The starting design is a 78-residue helical minibinder against an SRPBCC family protein from Actinomycetes.

Target sequence: MTSQHATRFLDASPAQVRHALLDPLALRDWNPAFKHVDGPARAATGVPYALTVIGGLTGTWQYTRIEEGEIDCTWQVPGFQETGTWRLRPHLHGTLVTHEFTHQGPLARALAKAYRGVAELRLDRLTARAAHVGLLADAAV

Starting binder sequence: SKKELMKELNEKFKELGKVKNLKEAVETLEEVRDVHGEAFADAIEETYGDLIIESFARLYDAGISEEEAGEVLDEVLN

The binder's third helix lies across a largely nonpolar patch. Its I52, I53, F56, A57 and Y60 meet target loop residues I54, G55, P78 and G79, strand residue L57, and helical residues L107, A110 and L111. From the binder's fourth helix, E66 hydrogen-bonds to the backbone of target G79, and D74 forms a salt bridge with target R109.

All structures and effects on binding here are computed, so they are plausible estimates rather than measurements. Each variant is built on the baseline, the best design so far.

## M6E and I53M

Is the M6E, I53M variant predicted to bind more strongly? No, it appears comparable, and the baseline stays. Binder position 6 lies off the interface. The longer M53 keeps isoleucine's contacts with target I54 and L111 and reaches target V53, but the binder's D74 loses its salt bridge, perhaps offsetting any gain.

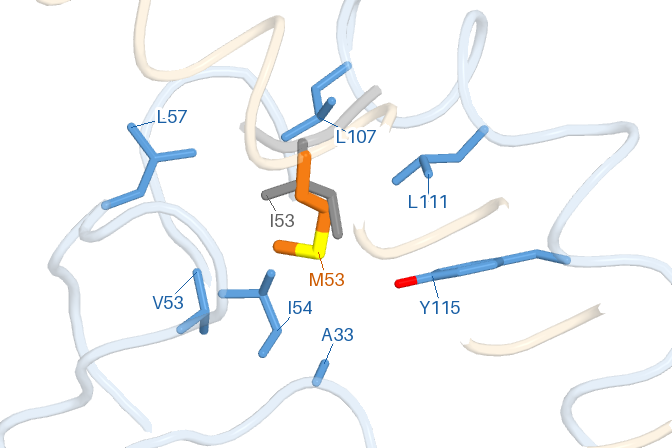
I53M near target V53, I54 and L111, with the old side chain gray, the new one orange and target residues blue. The close-ups each come from a single predicted structure, whose polar contacts are dashed; only those that persist from model to model count as bonds in the text.

## H36F and I53M

Does H36F with I53M improve predicted binding, or is it a liability? It is a liability and is dropped. M53 again reaches target V53, while binder E54 loses touch with target I54. Neither histidine nor phenylalanine at 36 makes steady target contact, so the cause is unclear.

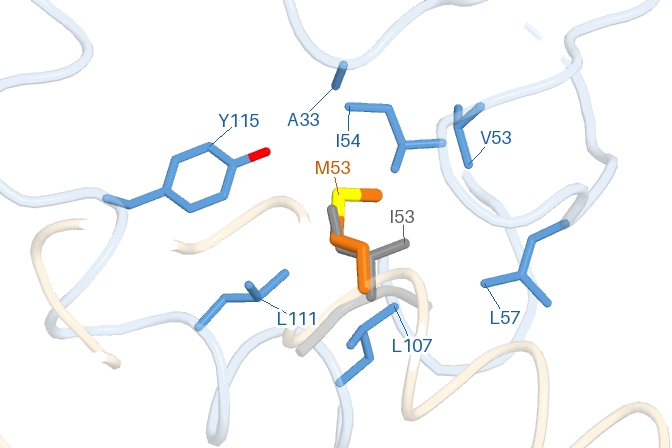
I53M with target V53, I54, L107 and L111.

## I52V and E66Q

Can you tell whether I52V with E66Q compromises predicted binding? It does, severely, and no reliable bound arrangement emerges. Valine shortens the side chain resting on target A110 and L111, while glutamine removes the charge that sits by the backbone of target G79. Either could be responsible.

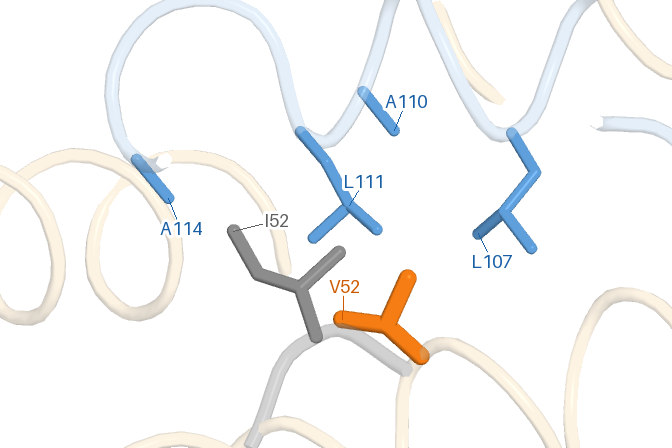
I52V beside target L107, A110, L111 and A114.

## F56W and G70V

Would the F56W, G70V variant be expected to bind less well than the baseline? Yes, much weaker binding is predicted, and its placement is uncertain. Binder F56 fits against target P78, G79 and L107, and G70 grazes target P106. Both replacements add bulk where there may be little room.

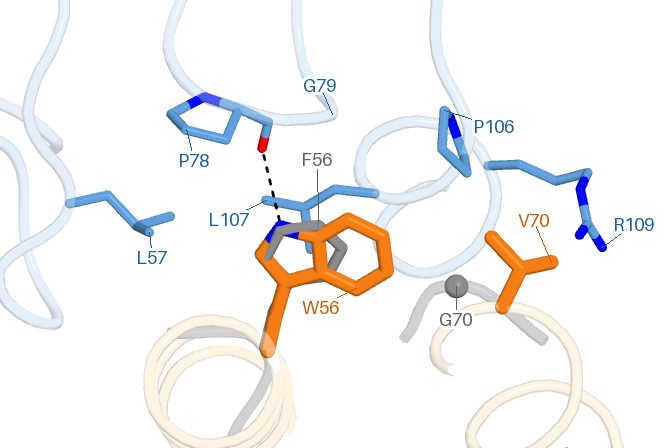
F56W and G70V among target P78, G79, P106 and L107.

## E54S and E66F

Is the E54S, E66F variant predicted to bind more strongly? No, it appears far weaker, with no dependable docking. Serine shortens a side chain that leans on target I54. Phenylalanine cannot make glutamate's hydrogen bond to target G79 and may crowd that loop.

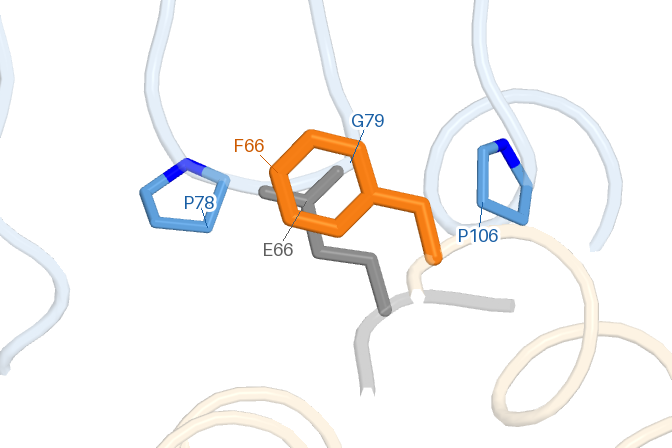
E66F by target P78, G79 and P106.

## I52V and E54Q

Does I52V with E54Q help or hurt modelled binding? It hurts. V52 still touches target A110 and L111, but Q54 leaves target I54 and only brushes G55. Since this variant still docks, I52V alone seems unlikely to explain the earlier collapse with E66Q.

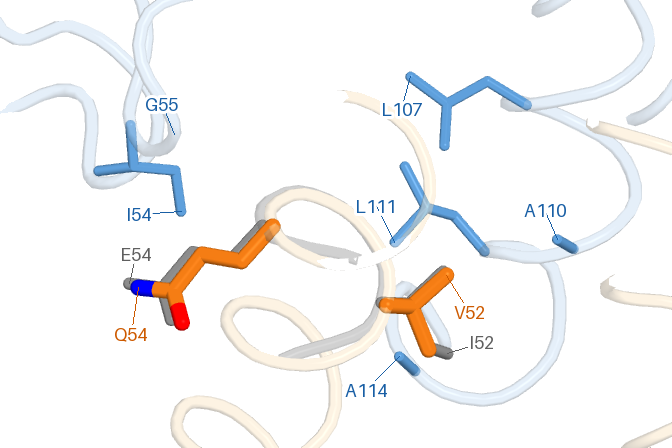
I52V and E54Q with target I54, G55, A110 and L111.

## Y48R and I53M

Do Y48R and I53M compromise predicted binding? They don't; they strengthen it, and both enter the baseline. Where tyrosine only grazed target A114, arginine rests against it, despite the like charge of nearby target K113. M53 spans target V53, I54, L107 and L111.

Binder N78 also gains a hydrogen bond to the backbone of target A110, while the D74 salt bridge and some packing by F56 and L73 disappear. Better coverage of the nonpolar patch may outweigh these losses, though neither replacement can take sole credit.

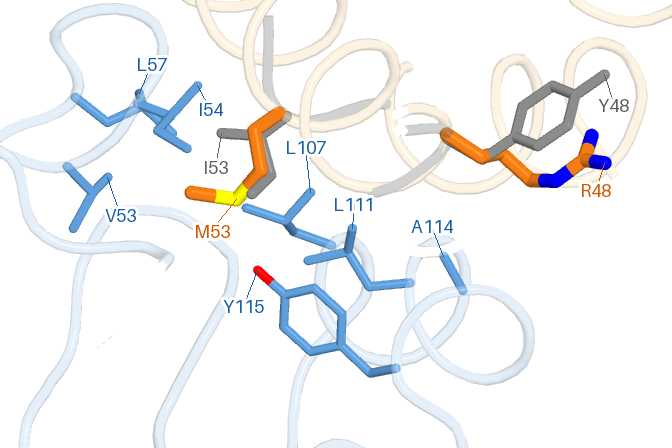
Y48R and I53M against target V53, I54, L107, L111 and A114.

## A57L and L73Q

Is the A57L, L73Q variant expected to bind less well than the baseline? Yes, far weaker binding is expected, without a trustworthy bound position. The binder's small A57 nestles against target G55 and L57, where leucine may not fit. Glutamine at 73 also puts a polar group where leucine lightly touched target A110.

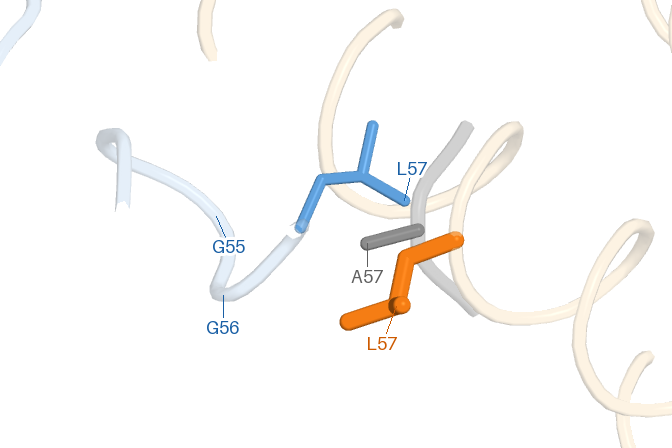
A57L facing target G55, G56 and L57.

## F13Y

Is the F13Y variant predicted to bind more strongly? No, it appears much weaker, although neither side chain steadily contacts the target. Binder F56 regains target G79, but E54 loses target I54, and D74 and N78 lose target A110. The added hydroxyl may disturb the binder's own packing and shift its interface.

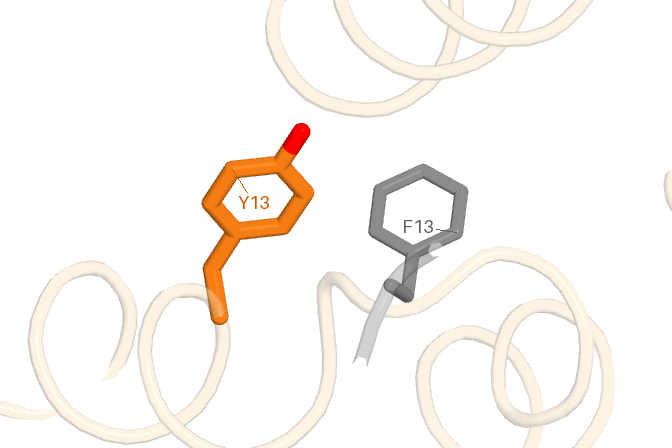
F13Y, with the old binder laid onto the new pose and no target residue near enough to draw.

## H36F

Does H36F alone improve predicted binding, or is it a liability? It improves predicted binding and joins the baseline. Position 36 remains off the interface, but binder R48 no longer sits close to target K113, which may ease repulsion. H36F was part of a variant predicted to be weaker when Y48 was present, so its effect seems to depend on context.

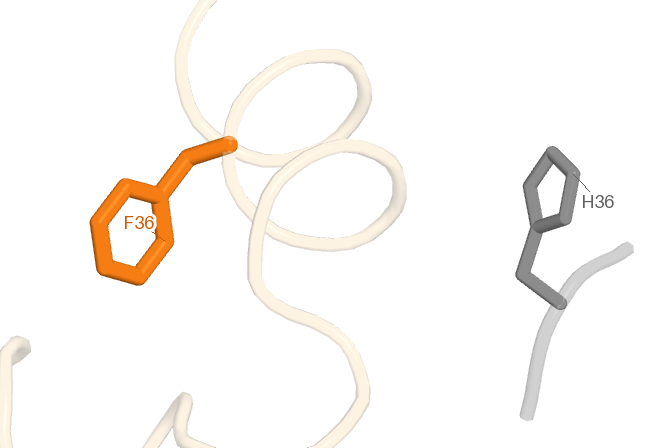
H36F, with the old binder laid onto the new pose and no target residue within drawing range.

## R58V and Y60E

Can you tell whether R58V with Y60E compromises modelled binding? Yes, predicted binding suffers greatly, and no convincing complex emerges. Baseline R58 hydrogen-bonds to the backbone of target G55, which valine's side chain cannot do. Glutamate meanwhile puts a charge where the Y60 ring covered nonpolar target P78.

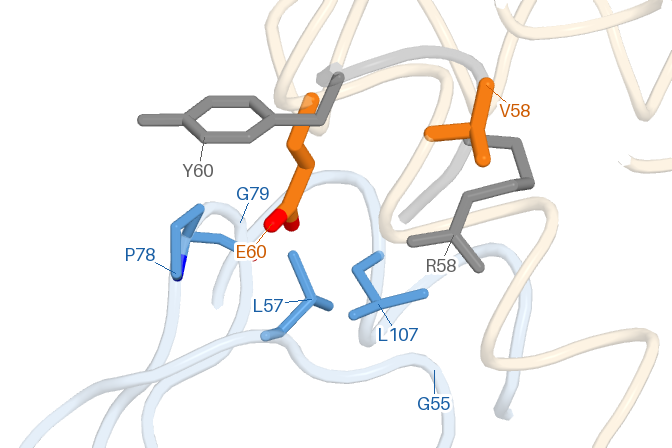
R58V and Y60E near target G55, L57 and P78, with the variant laid onto the earlier design's pose.

## M6E and F40Y

Would the M6E, F40Y variant be expected to bind less well than the baseline? No, better binding is predicted, and both replacements are carried forward. Neither position steadily touches the target, before or after. Binder M53 recovers a lapsed contact with target L107, hinting at an indirect adjustment, but the contacts explain little more.

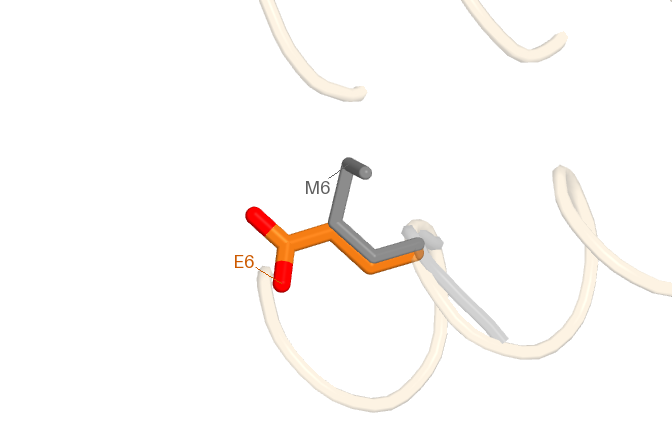
M6E, with no target residue close enough to draw.

## R48F and M53V

Is the R48F, M53V variant predicted to bind more strongly? No, it appears far weaker. F48 loses arginine's contact with target A114. The shorter valine keeps target I54 and L111 but no longer reaches target V53 or L107. Binder R58 loses its hydrogen bond and E67 its salt bridge with target R109, suggesting a wider loosening.

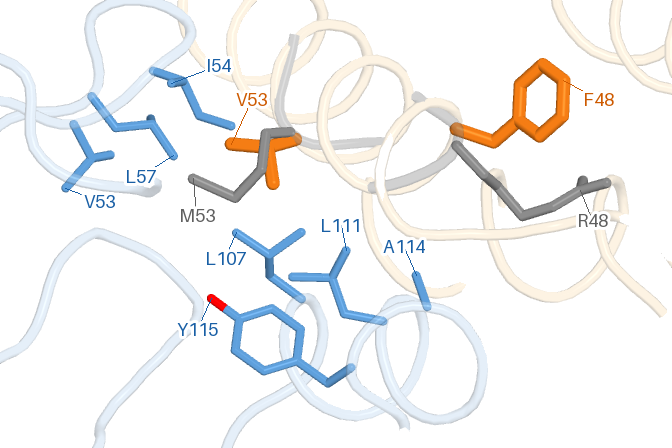
R48F and M53V with target V53, I54, L107, L111 and A114.

## E67Y

Does E67Y improve modelled binding, or is it a liability? Neither; it is neutral, and the baseline stands. Tyrosine gives up the salt bridge to target R109 and only skims P106 and R109, while binder E66 gains contact with target G79. That salt bridge appears dispensable.

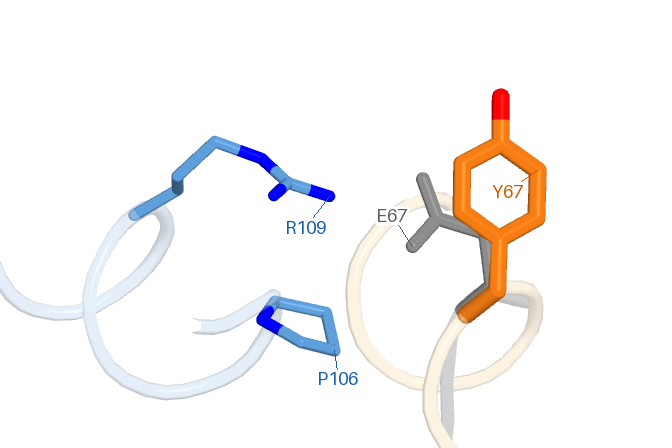
E67Y beside target P106 and R109.

## E67D

Does E67D compromise predicted binding? No, computed binding is intact but no better, so E67 stays. The shorter aspartate also loses the bridge, merely brushing target P106 and R109. Binder D74 pairs with R109 instead, which may compensate.

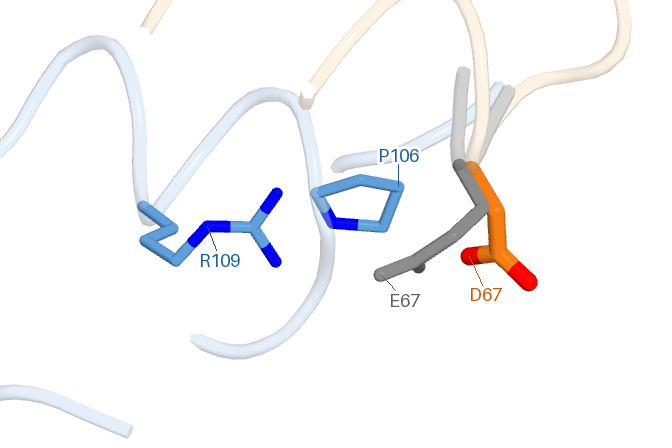
E67D beside target P106 and R109.

## F56S and E66V

Is the F56S, E66V variant expected to bind less well than the baseline? Yes, weaker binding is expected. Serine keeps target L107 but loses the ring's contacts with target L57 and P78. Valine touches target P78 and P106 but gives up the hydrogen bond to G79.

Binder M53 also withdraws from target V53 and L107, and E67 loses its salt bridge. A new hydrogen bond from Y60 to the backbone of target P78 and added D74 contacts apparently fall short of compensating.

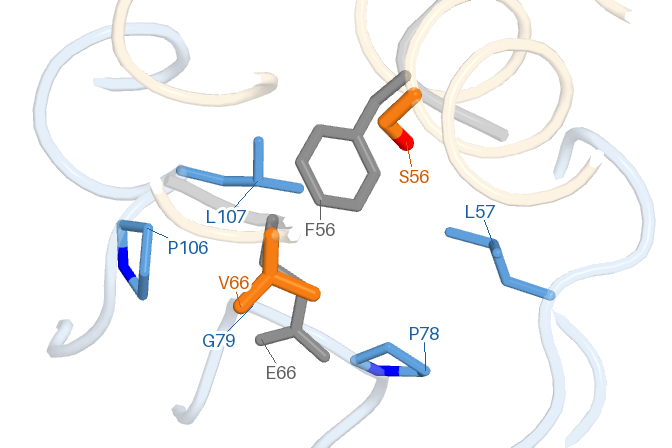
F56S and E66V among target L57, P78, G79, P106 and L107.

## What the target favors

The best design carries M6E, H36F, F40Y, Y48R and I53M. It is predicted to bind far better than the start, with a confidently modelled interface.

Final binder sequence: SKKELEKELNEKFKELGKVKNLKEAVETLEEVRDVFGEAYADAIEETRGDLIMESFARLYDAGISEEEAGEVLDEVLN

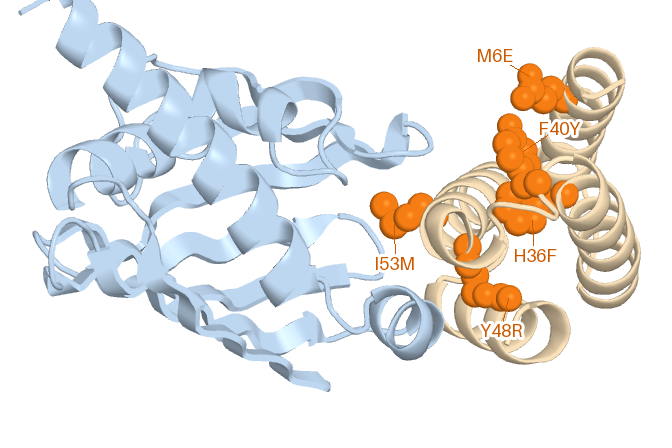
The final complex, with the target pale blue, the binder pale orange and side chains changed from the start as orange spheres.

The predictions favor a closely fitted nonpolar face on the binder's third helix. That means a long, flexible M53 across target V53, I54, L107 and L111, with I52 on target A110 and L111. It also means aromatic F56 and Y60 against target L57 and P78, and a small A57 by target G55.

Around this face, they favor R48 against target A114 and hydrogen bonds from binder R58, E66 and N78 to the backbones of target G55, G79 and A110, respectively. Position 67 is more forgiving and need not pair with target R109.

The predictions argue against extra bulk at 56, 57 or 70, shorter side chains at 52, 53 or 56, a charge at 60, and replacing E54, R58 or E66, though all this evidence comes from paired replacements. Positions off the interface matter too: the predictions favor phenylalanine over tyrosine at 13 and, with R48 and M53 in place, over histidine at 36.